User: My target is a thioredoxin family protein from Chloroflexota. Where does this minibinder sit on it?

Target: MDTVQVVQIVGAPVACADGVKDVWRDIAGMAQTQLQRRFGSRVRVEYFDLFDPDCPSLPSEARLPVVFVNGHLFSSGGKISIPAIRKHLEIGASPSALSTP

Starting binder: QSRRERERRRARRIIIADIREFIREYGPDMPQLRENLEEQLRAIKEARSERSFRELLRLRRRAVRFFMRRHGPNSPLAQRILRDIDAFV

Predicted structure:
Amino acid sequence: MDTVQVVQIVGAPVACADGVKDVWRDIAGMAQTQLQRRFGSRVRVEYFDLFDPDCPSLPSEARLPVVFVNGHLFSSGGKISIPAIRKHLEIGASPSALSTP
Amino acid sequence: QSRRERERRRARRIIIADIREFIREYGPDMPQLRENLEEQLRAIKEARSERSFRELLRLRRRAVRFFMRRHGPNSPLAQRILRDIDAFV
Repeated sequence: MDTVQVVQIVGAPVACADGVKDVWRDIAGMAQTQLQRRFGSRVRVEYFDLFDPDCPSLPSEARLPVVFVNGHLFSSGGKISIPAIRKHLEIGASPSALSTP
Repeated sequence: QSRRERERRRARRIIIADIREFIREYGPDMPQLRENLEEQLRAIKEARSERSFRELLRLRRRAVRFFMRRHGPNSPLAQRILRDIDAFV
């Protein structure tokens, strides 16, 4: 079974006196590059600006940036940990090595 | 040039007041958005150039359109903010 895992990152542009910086989109681009090197086409990374009409619904207590993996909340607030996302995806990509918590 | 500068300062004051009212009205509904809106407000108050100010207004316009999708297109406050931004840019 060829299952694609989906990482969705939700952020917003950062506003400062010098204008608008798209910091979280840049980090999502790095995540896409690194995760696709590891998993190829079995992983897709999507970035959503909070203000995009296609942005996923957020939990009411969520703080940006928000990461969903396969539709489930993975992290909220703070920085985005690409290594933590990778480890989570490795567990989901190994059906014969599945372990229950 | 002085007239243009005076008009810019007036427009900035109007937009800042609109954003404060917007945060007061809609901020409690989405805490994650409130932080972003307060960040936008500080940035607009401190904008270093005309280019930066226009970038920040365009971001603000996107945020207002987002709220209109959630609260309906008939928000008088949201419509006023869009008019105030469009009159400046």

Expert: Mostly on loops: target residues A12 to V20, the stretch from D49 to P53, and a region around R63. The binder faces them with helices 2 and 3 and the connecting loop. All structures and binding outcomes here are computed, not measured. Each design is compared with the reference, the best so far.

User: Good or bad for binding: E46L/A47F/E55M?

Expert: Bad, by prediction. Binder L46 and F47 settle against target A17, but M55 cannot make the glutamate's hydrogen bond to the target V20 backbone. Binder R48 also loses its backbone hydrogen bond to target A17 and its salt bridge to D18. The added nonpolar contact apparently cannot replace these polar links.

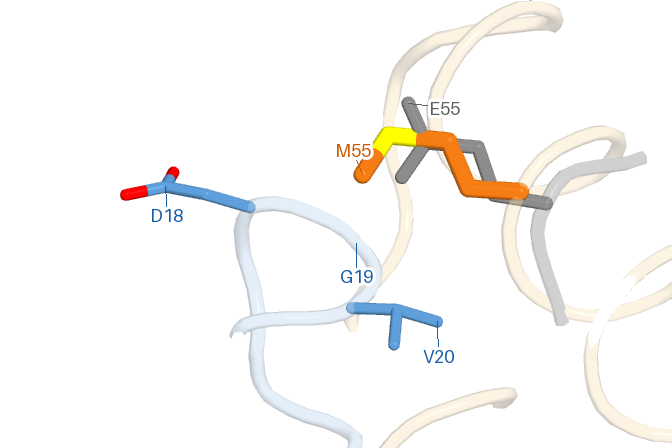
Binder mutation E55M beside target D18, G19 and V20, with the old side chain gray, the new one orange and target residues blue. Throughout, dashed lines are the polar contacts of just the one model drawn; some don't hold up in repeat predictions, and the text doesn't count them.

User: Is Q32A/E39M/R69W a stronger or weaker binder than the reference?

Expert: Neither; it is predicted to be about on par. Binder A32 rests on target L64, and M39 reaches V14 as well as A15. Binder W69 stays against target P53 but gives up the hydrogen bond to the F51 backbone. Gains and losses may cancel.

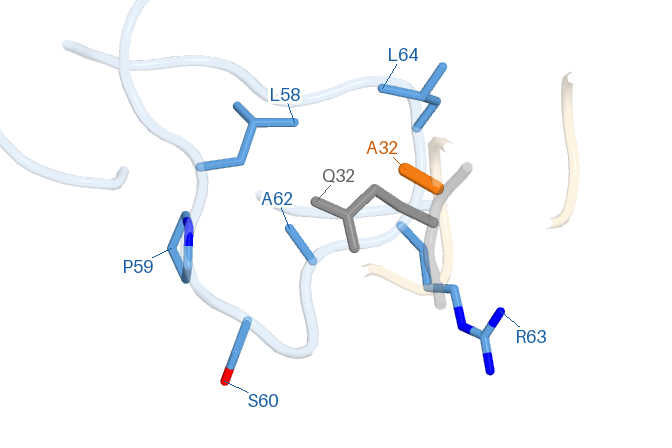
Binder mutation Q32A near target L58, P59, S60, A62, R63 and L64.

User: Should I prioritize E35A/A43Q/L56K?

Expert: No, predicted binding falls sharply, and no reliable complex emerges. In the reference, binder E35 pairs with target R63, while binder A43 and L56 cover target A15, C16 and G19. Removing a salt bridge while putting polar groups on that nonpolar patch could explain it.

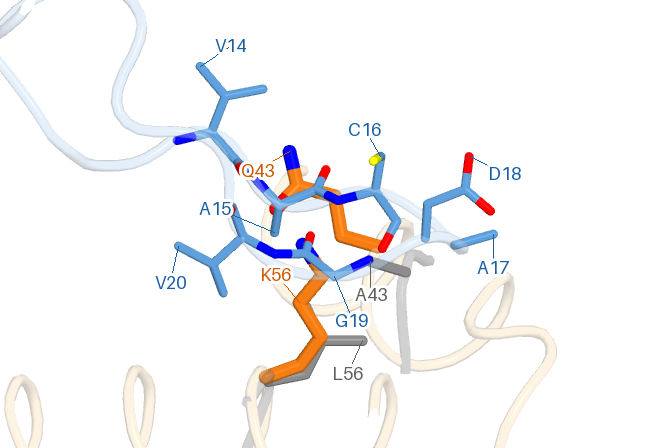
Binder mutations A43Q/L56K laid onto the reference pose, beside target V14 through V20.

User: Will the target be bound less tightly after E35I/L56Y/F66Y?

Expert: Yes, far less tightly in the prediction, with no trustworthy placement. Isoleucine cannot pair with target R63, and tyrosine at binder 56 may be too bulky against target A15 and G19. F66Y adds a hydroxyl near target L50 and F51, but its effect cannot be separated.

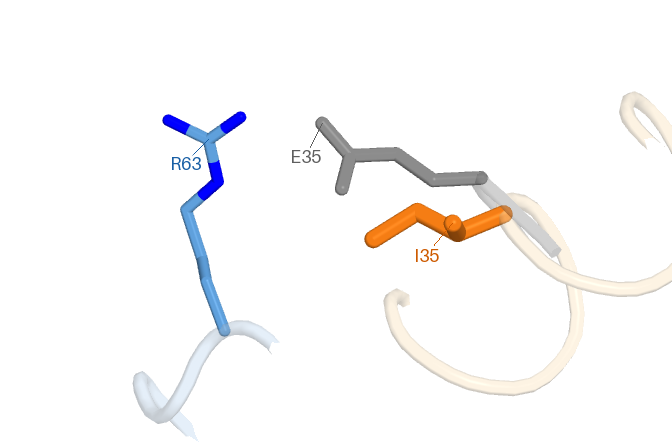
Binder mutation E35I laid onto the reference pose, near target R63.

User: Any binding benefit from Q32M/A43D/R62F?

Expert: None. It is a large predicted liability, and the binder's position is uncertain. Aspartate at binder 43 would bring charge against target A15 and C16, while phenylalanine at 62 removes salt bridges to target D49 and D52. Binder Q32 only grazes the target, so its replacement is harder to interpret.

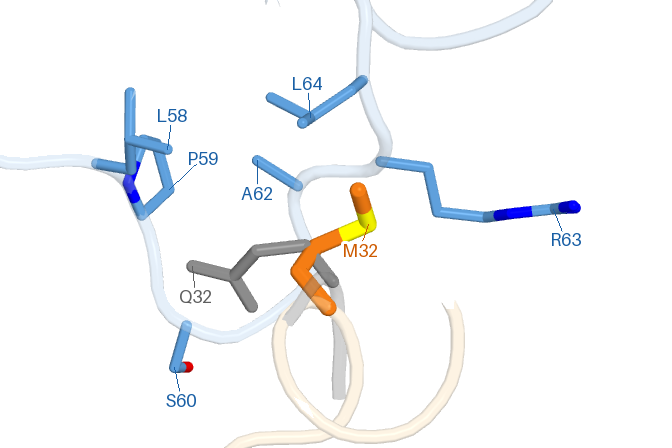
Binder mutation Q32M laid onto the reference pose, near target L58, P59, S60, A62, R63 and L64.

User: Is the interaction likely to be reinforced by L56I/L59F/R62V?

Expert: No, it is predicted to be badly undermined, with no dependable pose. Binder L59 fits among target P13, V20 and F51, where a ring may crowd. Isoleucine at binder 56 branches closer to the backbone than leucine, and valine at 62 cannot pair with the target's aspartates.

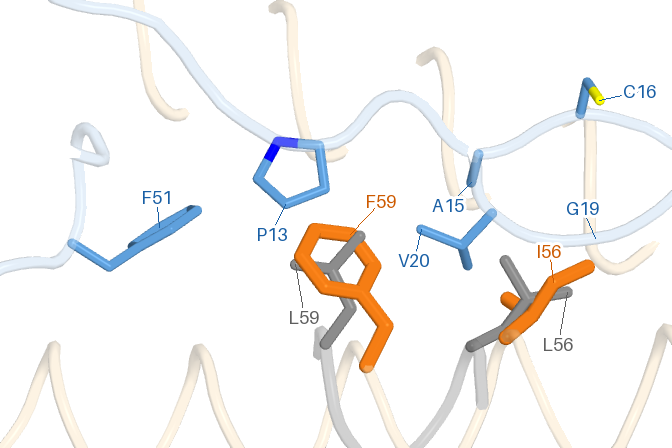
Binder mutations L59F/L56I with target P13, A15, C16, G19, V20 and F51.

User: Is E39Y/Q40V/F66V good or bad for binding?

Expert: Very bad, in a prediction that finds no convincing complex. Valine at binder 66 would cover less of target L50 and F51 than phenylalanine does. Binder positions 39 and 40 both lie near target A15, where the new shapes may fit poorly.

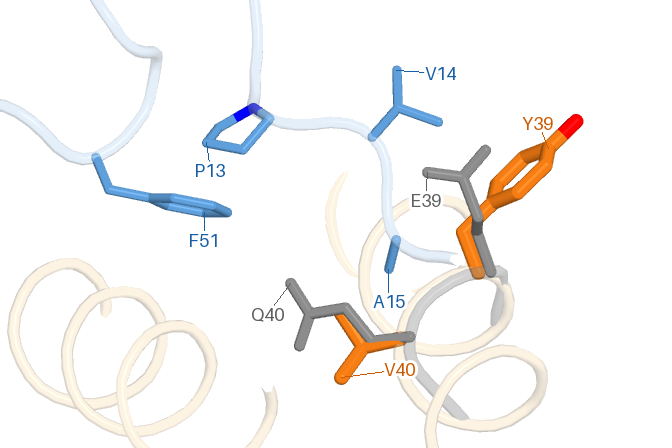
Binder mutations E39Y/Q40V laid onto the reference pose, near target P13, V14, A15 and F51.

User: Does Q32I/N36Q/A63V make a stronger or weaker binder?

Expert: Stronger, by prediction, so it becomes the reference. Binder Q32 and N36 only brush the target, whereas I32 lies against target A62, R63 and L64, and the longer Q36 reaches L64. Binder V63 keeps alanine's contact with target F51. Fuller packing around target L64 is a plausible cause, though no mutation is isolated.

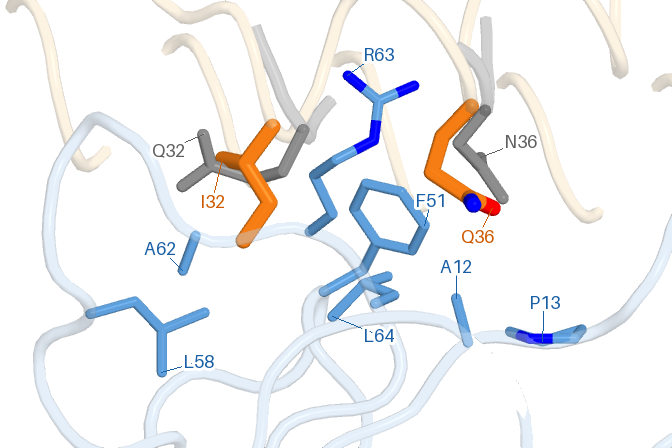
Binder mutations Q32I/N36Q with target A12, P13, F51, L58, A62, R63 and L64.

User: Would you prioritize I32L/A43L/E55N?

Expert: No, predicted binding drops steeply. Binder L32 trades target A62 for L50, and L43 still meets A15 and C16. However, the shorter N55 loses the hydrogen bond to target V20, binder R48 leaves target A17, and binder S52 stops packing against target D18. The larger residue at 43 may be displacing that loop.

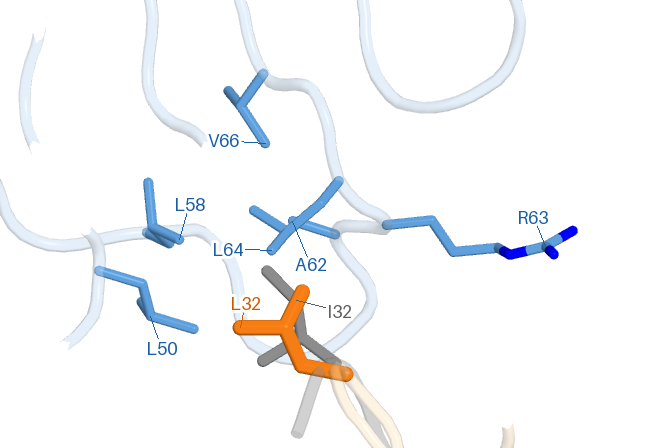
Binder mutation I32L with target L50, L58, A62, R63, L64 and V66.

User: Is the target held less tightly after A17R/E39Q/F66Y?

Expert: No, it is predicted to be held more tightly, and this becomes the reference. Binder E39 only skims target A15, but Q39 lies against V14 and A15 and hydrogen bonds to the A15 backbone. Its amide can donate a hydrogen bond, which a carboxylate cannot. Binder Y66 covers target L50 as well as F51, so F66Y is tolerable in this company. Binder position 17, in helix 1, makes no lasting contact before or after.

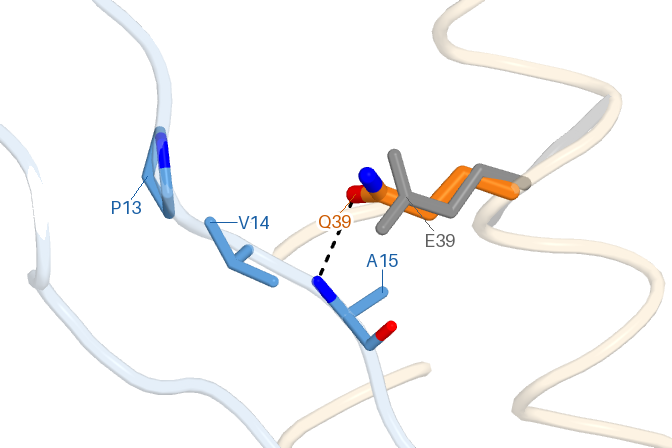
Binder mutation E39Q beside target P13, V14 and A15.

User: Is there any binding benefit from R20E/S52A/V63A?

Expert: No predicted benefit or harm. Binder A52 loses serine's hydrogen bond to the target D18 backbone but stays against that residue, suggesting the bond is dispensable here. Binder A63 still touches target F51, and binder position 20 has no stable contact either way.

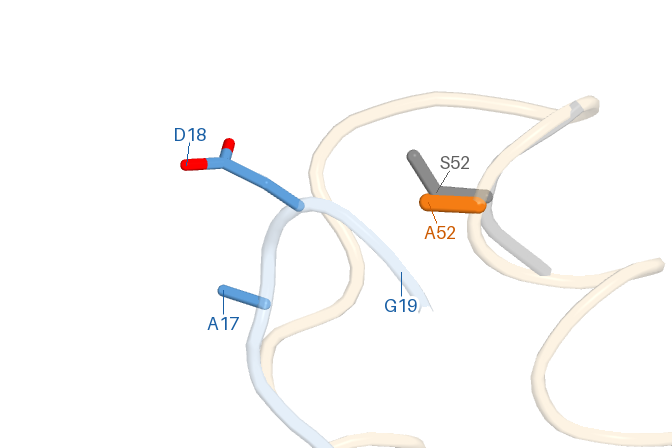
Binder mutation S52A beside target A17, D18 and G19.

User: Is S52V/R62K/V63N likely to reinforce the interaction?

Expert: No, it is predicted to undermine it. Binder K62 hardly reaches target D49, and the salt bridges to D49 and D52 disappear, so positive charge alone seems insufficient. Binder N63 puts an amide against target F51, which binder L59 no longer touches. Binder V52 exchanges a hydrogen bond for contact with target G19.

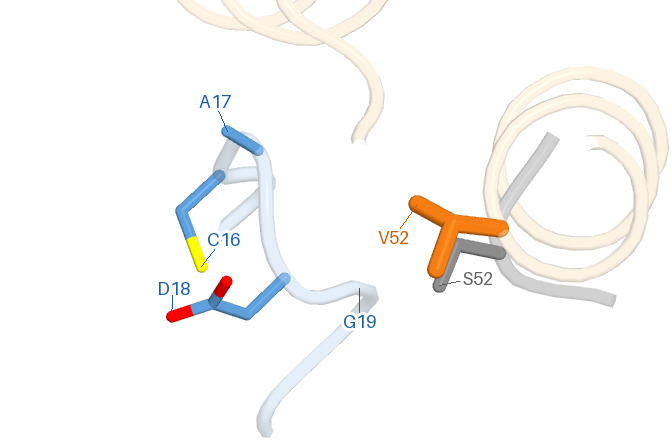
Binder mutation S52V beside target C16, A17, D18 and G19.

User: Good or bad: I32A/Q36T/E46F?

Expert: Bad for predicted binding. Binder A32 gains a backbone hydrogen bond to target A62 and touches L64, but loses isoleucine's contact with L58. Binder T36 still meets target F51, and F46 is as marginal at target A17 as the glutamate. Binder R69 also slips off target P53. The contacts offer no single clear cause.

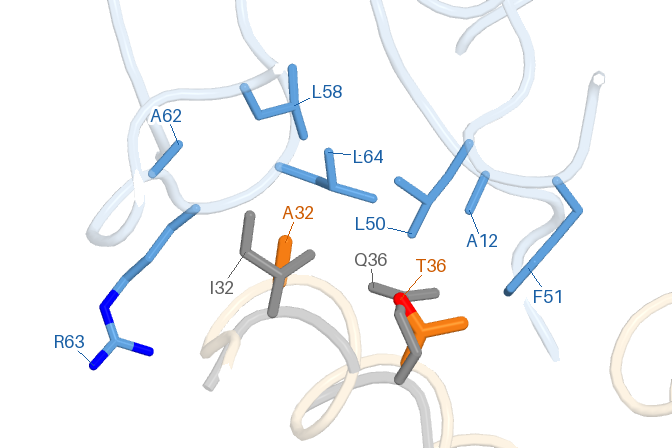
Binder mutations I32A/Q36T with target A12, L50, F51, L58, A62, R63 and L64.

User: Is I32Q/E55R/R70K stronger or weaker than the reference?

Expert: Weaker, by prediction. Binder Q32 hydrogen bonds to the target P59 backbone instead of packing against L58 and A62, perhaps a poor trade. Binder R55 keeps a hydrogen bond to target V20 but leaves G19. Binder position 70 makes no persistent contact.

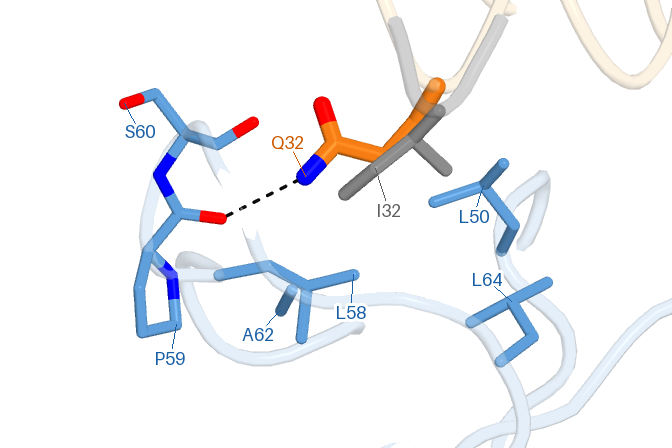
Binder mutation I32Q with target L50, L58, P59, S60, A62 and L64.

User: Should L33W/Q36R/Q39V be a priority?

Expert: No, predicted binding falls a long way. Binder W33 gains contact with target L50 and F51, and R36 moves from F51 to W24 and L64. But binder V39 loses the hydrogen bond to target A15, and binder E35 parts from target R63. The bulkier residues may shift helix 2.

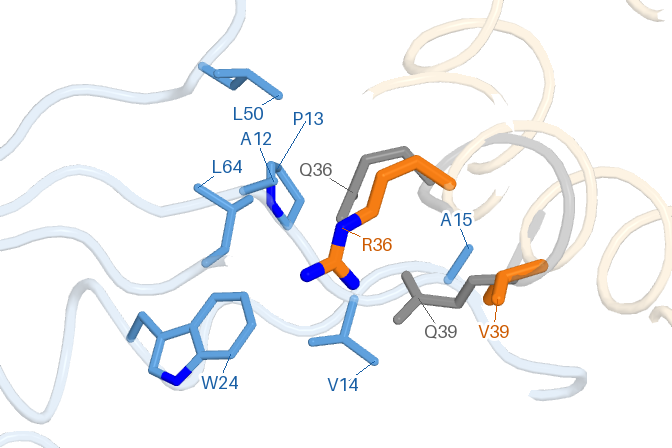
Binder mutations Q36R/Q39V with target A12, P13, V14, A15, W24, L50 and L64.

User: Will L56F/L59A/R62F leave the target less tightly bound?

Expert: Yes, much less tightly as modelled, with no credible pose. Phenylalanine at binder 56 may crowd target A15, G19 and V20, while alanine at 59 would leave a gap beside P13 and F51. The salt bridges from binder 62 are removed too.

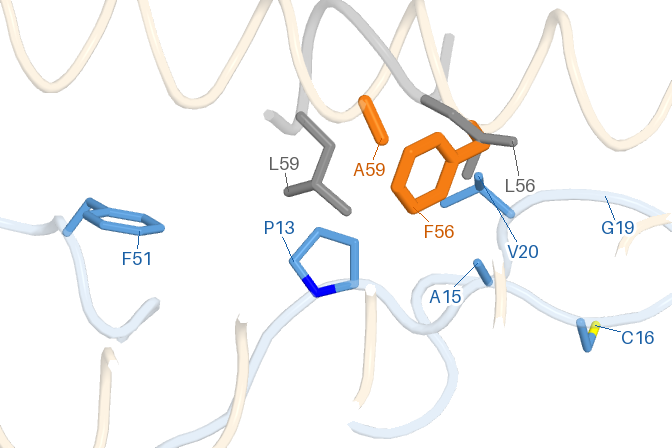
Binder mutations L56F/L59A with target P13, A15, C16, G19, V20 and F51.

User: Does binding benefit from E55Y/L56Q/R69N?

Expert: No, it is a severe predicted liability, leaving the pose unresolved. Glutamine at binder 56 would make a nonpolar contact polar. The other mutations replace side chains that hydrogen bond to the target backbone at V20 and F51, so several supports may fail together.

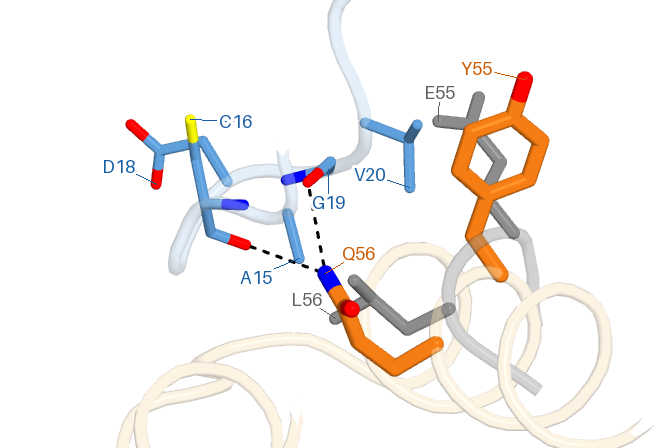
Binder mutations L56Q/E55Y with target A15, C16, D18, G19 and V20.

User: Is the interaction likely to be reinforced by I32T/Y66R/R69M?

Expert: No, likely undermined, according to the prediction. Binder R66 gains a salt bridge to target D52 but uncovers L50, and M69 keeps P53 while losing the hydrogen bond to F51. Binder T32 hydrogen bonds to the target A62 backbone and shifts from L58 to L50 and L64. The new polar links apparently do not repay the losses.

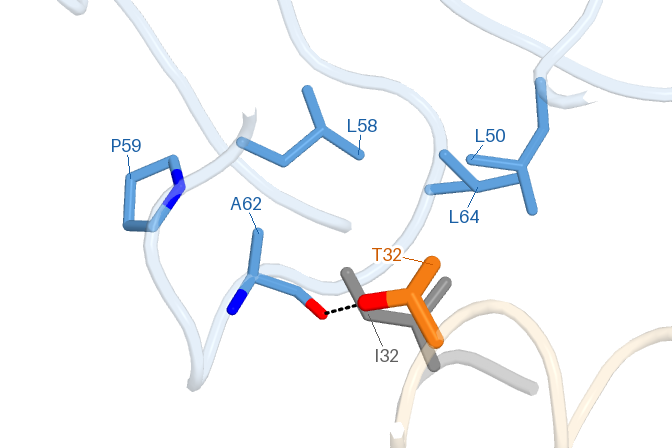
Binder mutation I32T with target L50, L58, P59, A62 and L64.

User: Is R48N/S52R/R69E good or bad for binding?

Expert: Very bad, by prediction. Binder N48 keeps the backbone hydrogen bond to target A17, but its salt bridge to D18 becomes a hydrogen bond. Binder R52 still bonds to the target D18 backbone and also touches G19. Binder E69 lets go of target F51 and P53, possibly repelled by nearby D52.

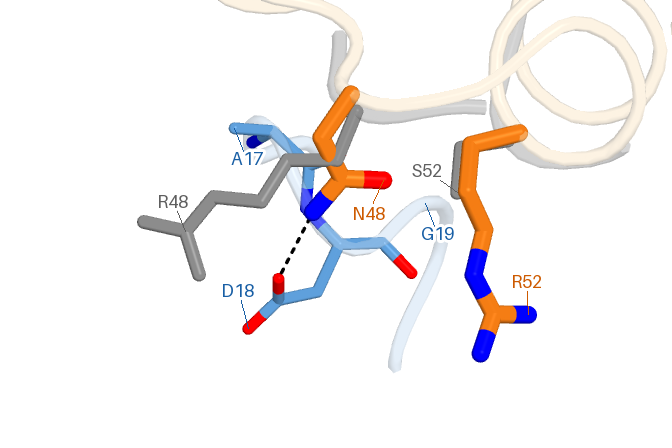
Binder mutations S52R/R48N beside target A17, D18 and G19.

User: Which design comes out best overall?

Expert: The one carrying A17R/Q32I/N36Q/E39Q/A63V/F66Y. It is predicted to bind far better than the start, and its interface is modelled with confidence.

Final binder: QSRRERERRRARRIIIRDIREFIREYGPDMPILREQLEQQLRAIKEARSERSFRELLRLRRRVVRYFMRRHGPNSPLAQRILRDIDAFV

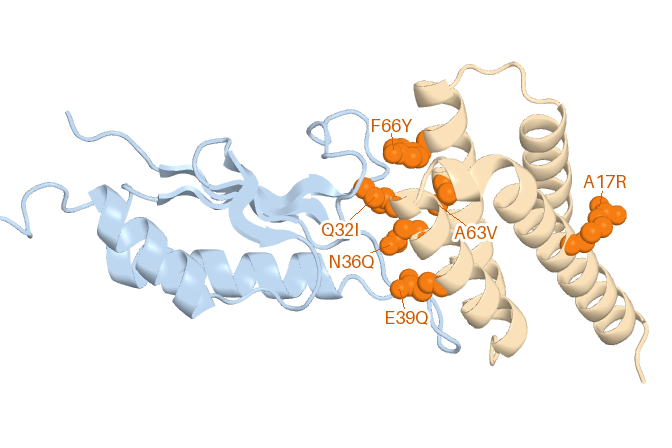
The final complex, with the target pale blue, the binder pale orange and side chains that differ from the start as orange spheres.

User: What does this target want from a binder?

Expert: The predictions favor a closely fitted nonpolar center bordered by polar links, though these mutations come in groups, so individual roles are inferred.

In the center, they favor binder A43 against target A15 and C16, leucines at 56 and 59 over target A15, G19, V20, P13 and F51, and an aromatic ring at 66 over target L50 and F51. Binder 63 accepts alanine or valine, and I32 suits the patch at target L58 and A62, with Q36 nearby against F51.

Around the border, they favor salt bridges from binder R62 to target D49 and D52, binder R48 to target D18, and binder E35 to target R63. Binder Q39, E55 and R69 hydrogen bond to the target backbone, although tryptophan at 69 and alanine at 52 each appear in a design with unchanged predicted binding.

They disfavor enlarging binder 43, replacing either central leucine, swapping R62 even for lysine, and adding bulk at the cost of existing salt bridges or the hold on the target's A15 to V20 loop.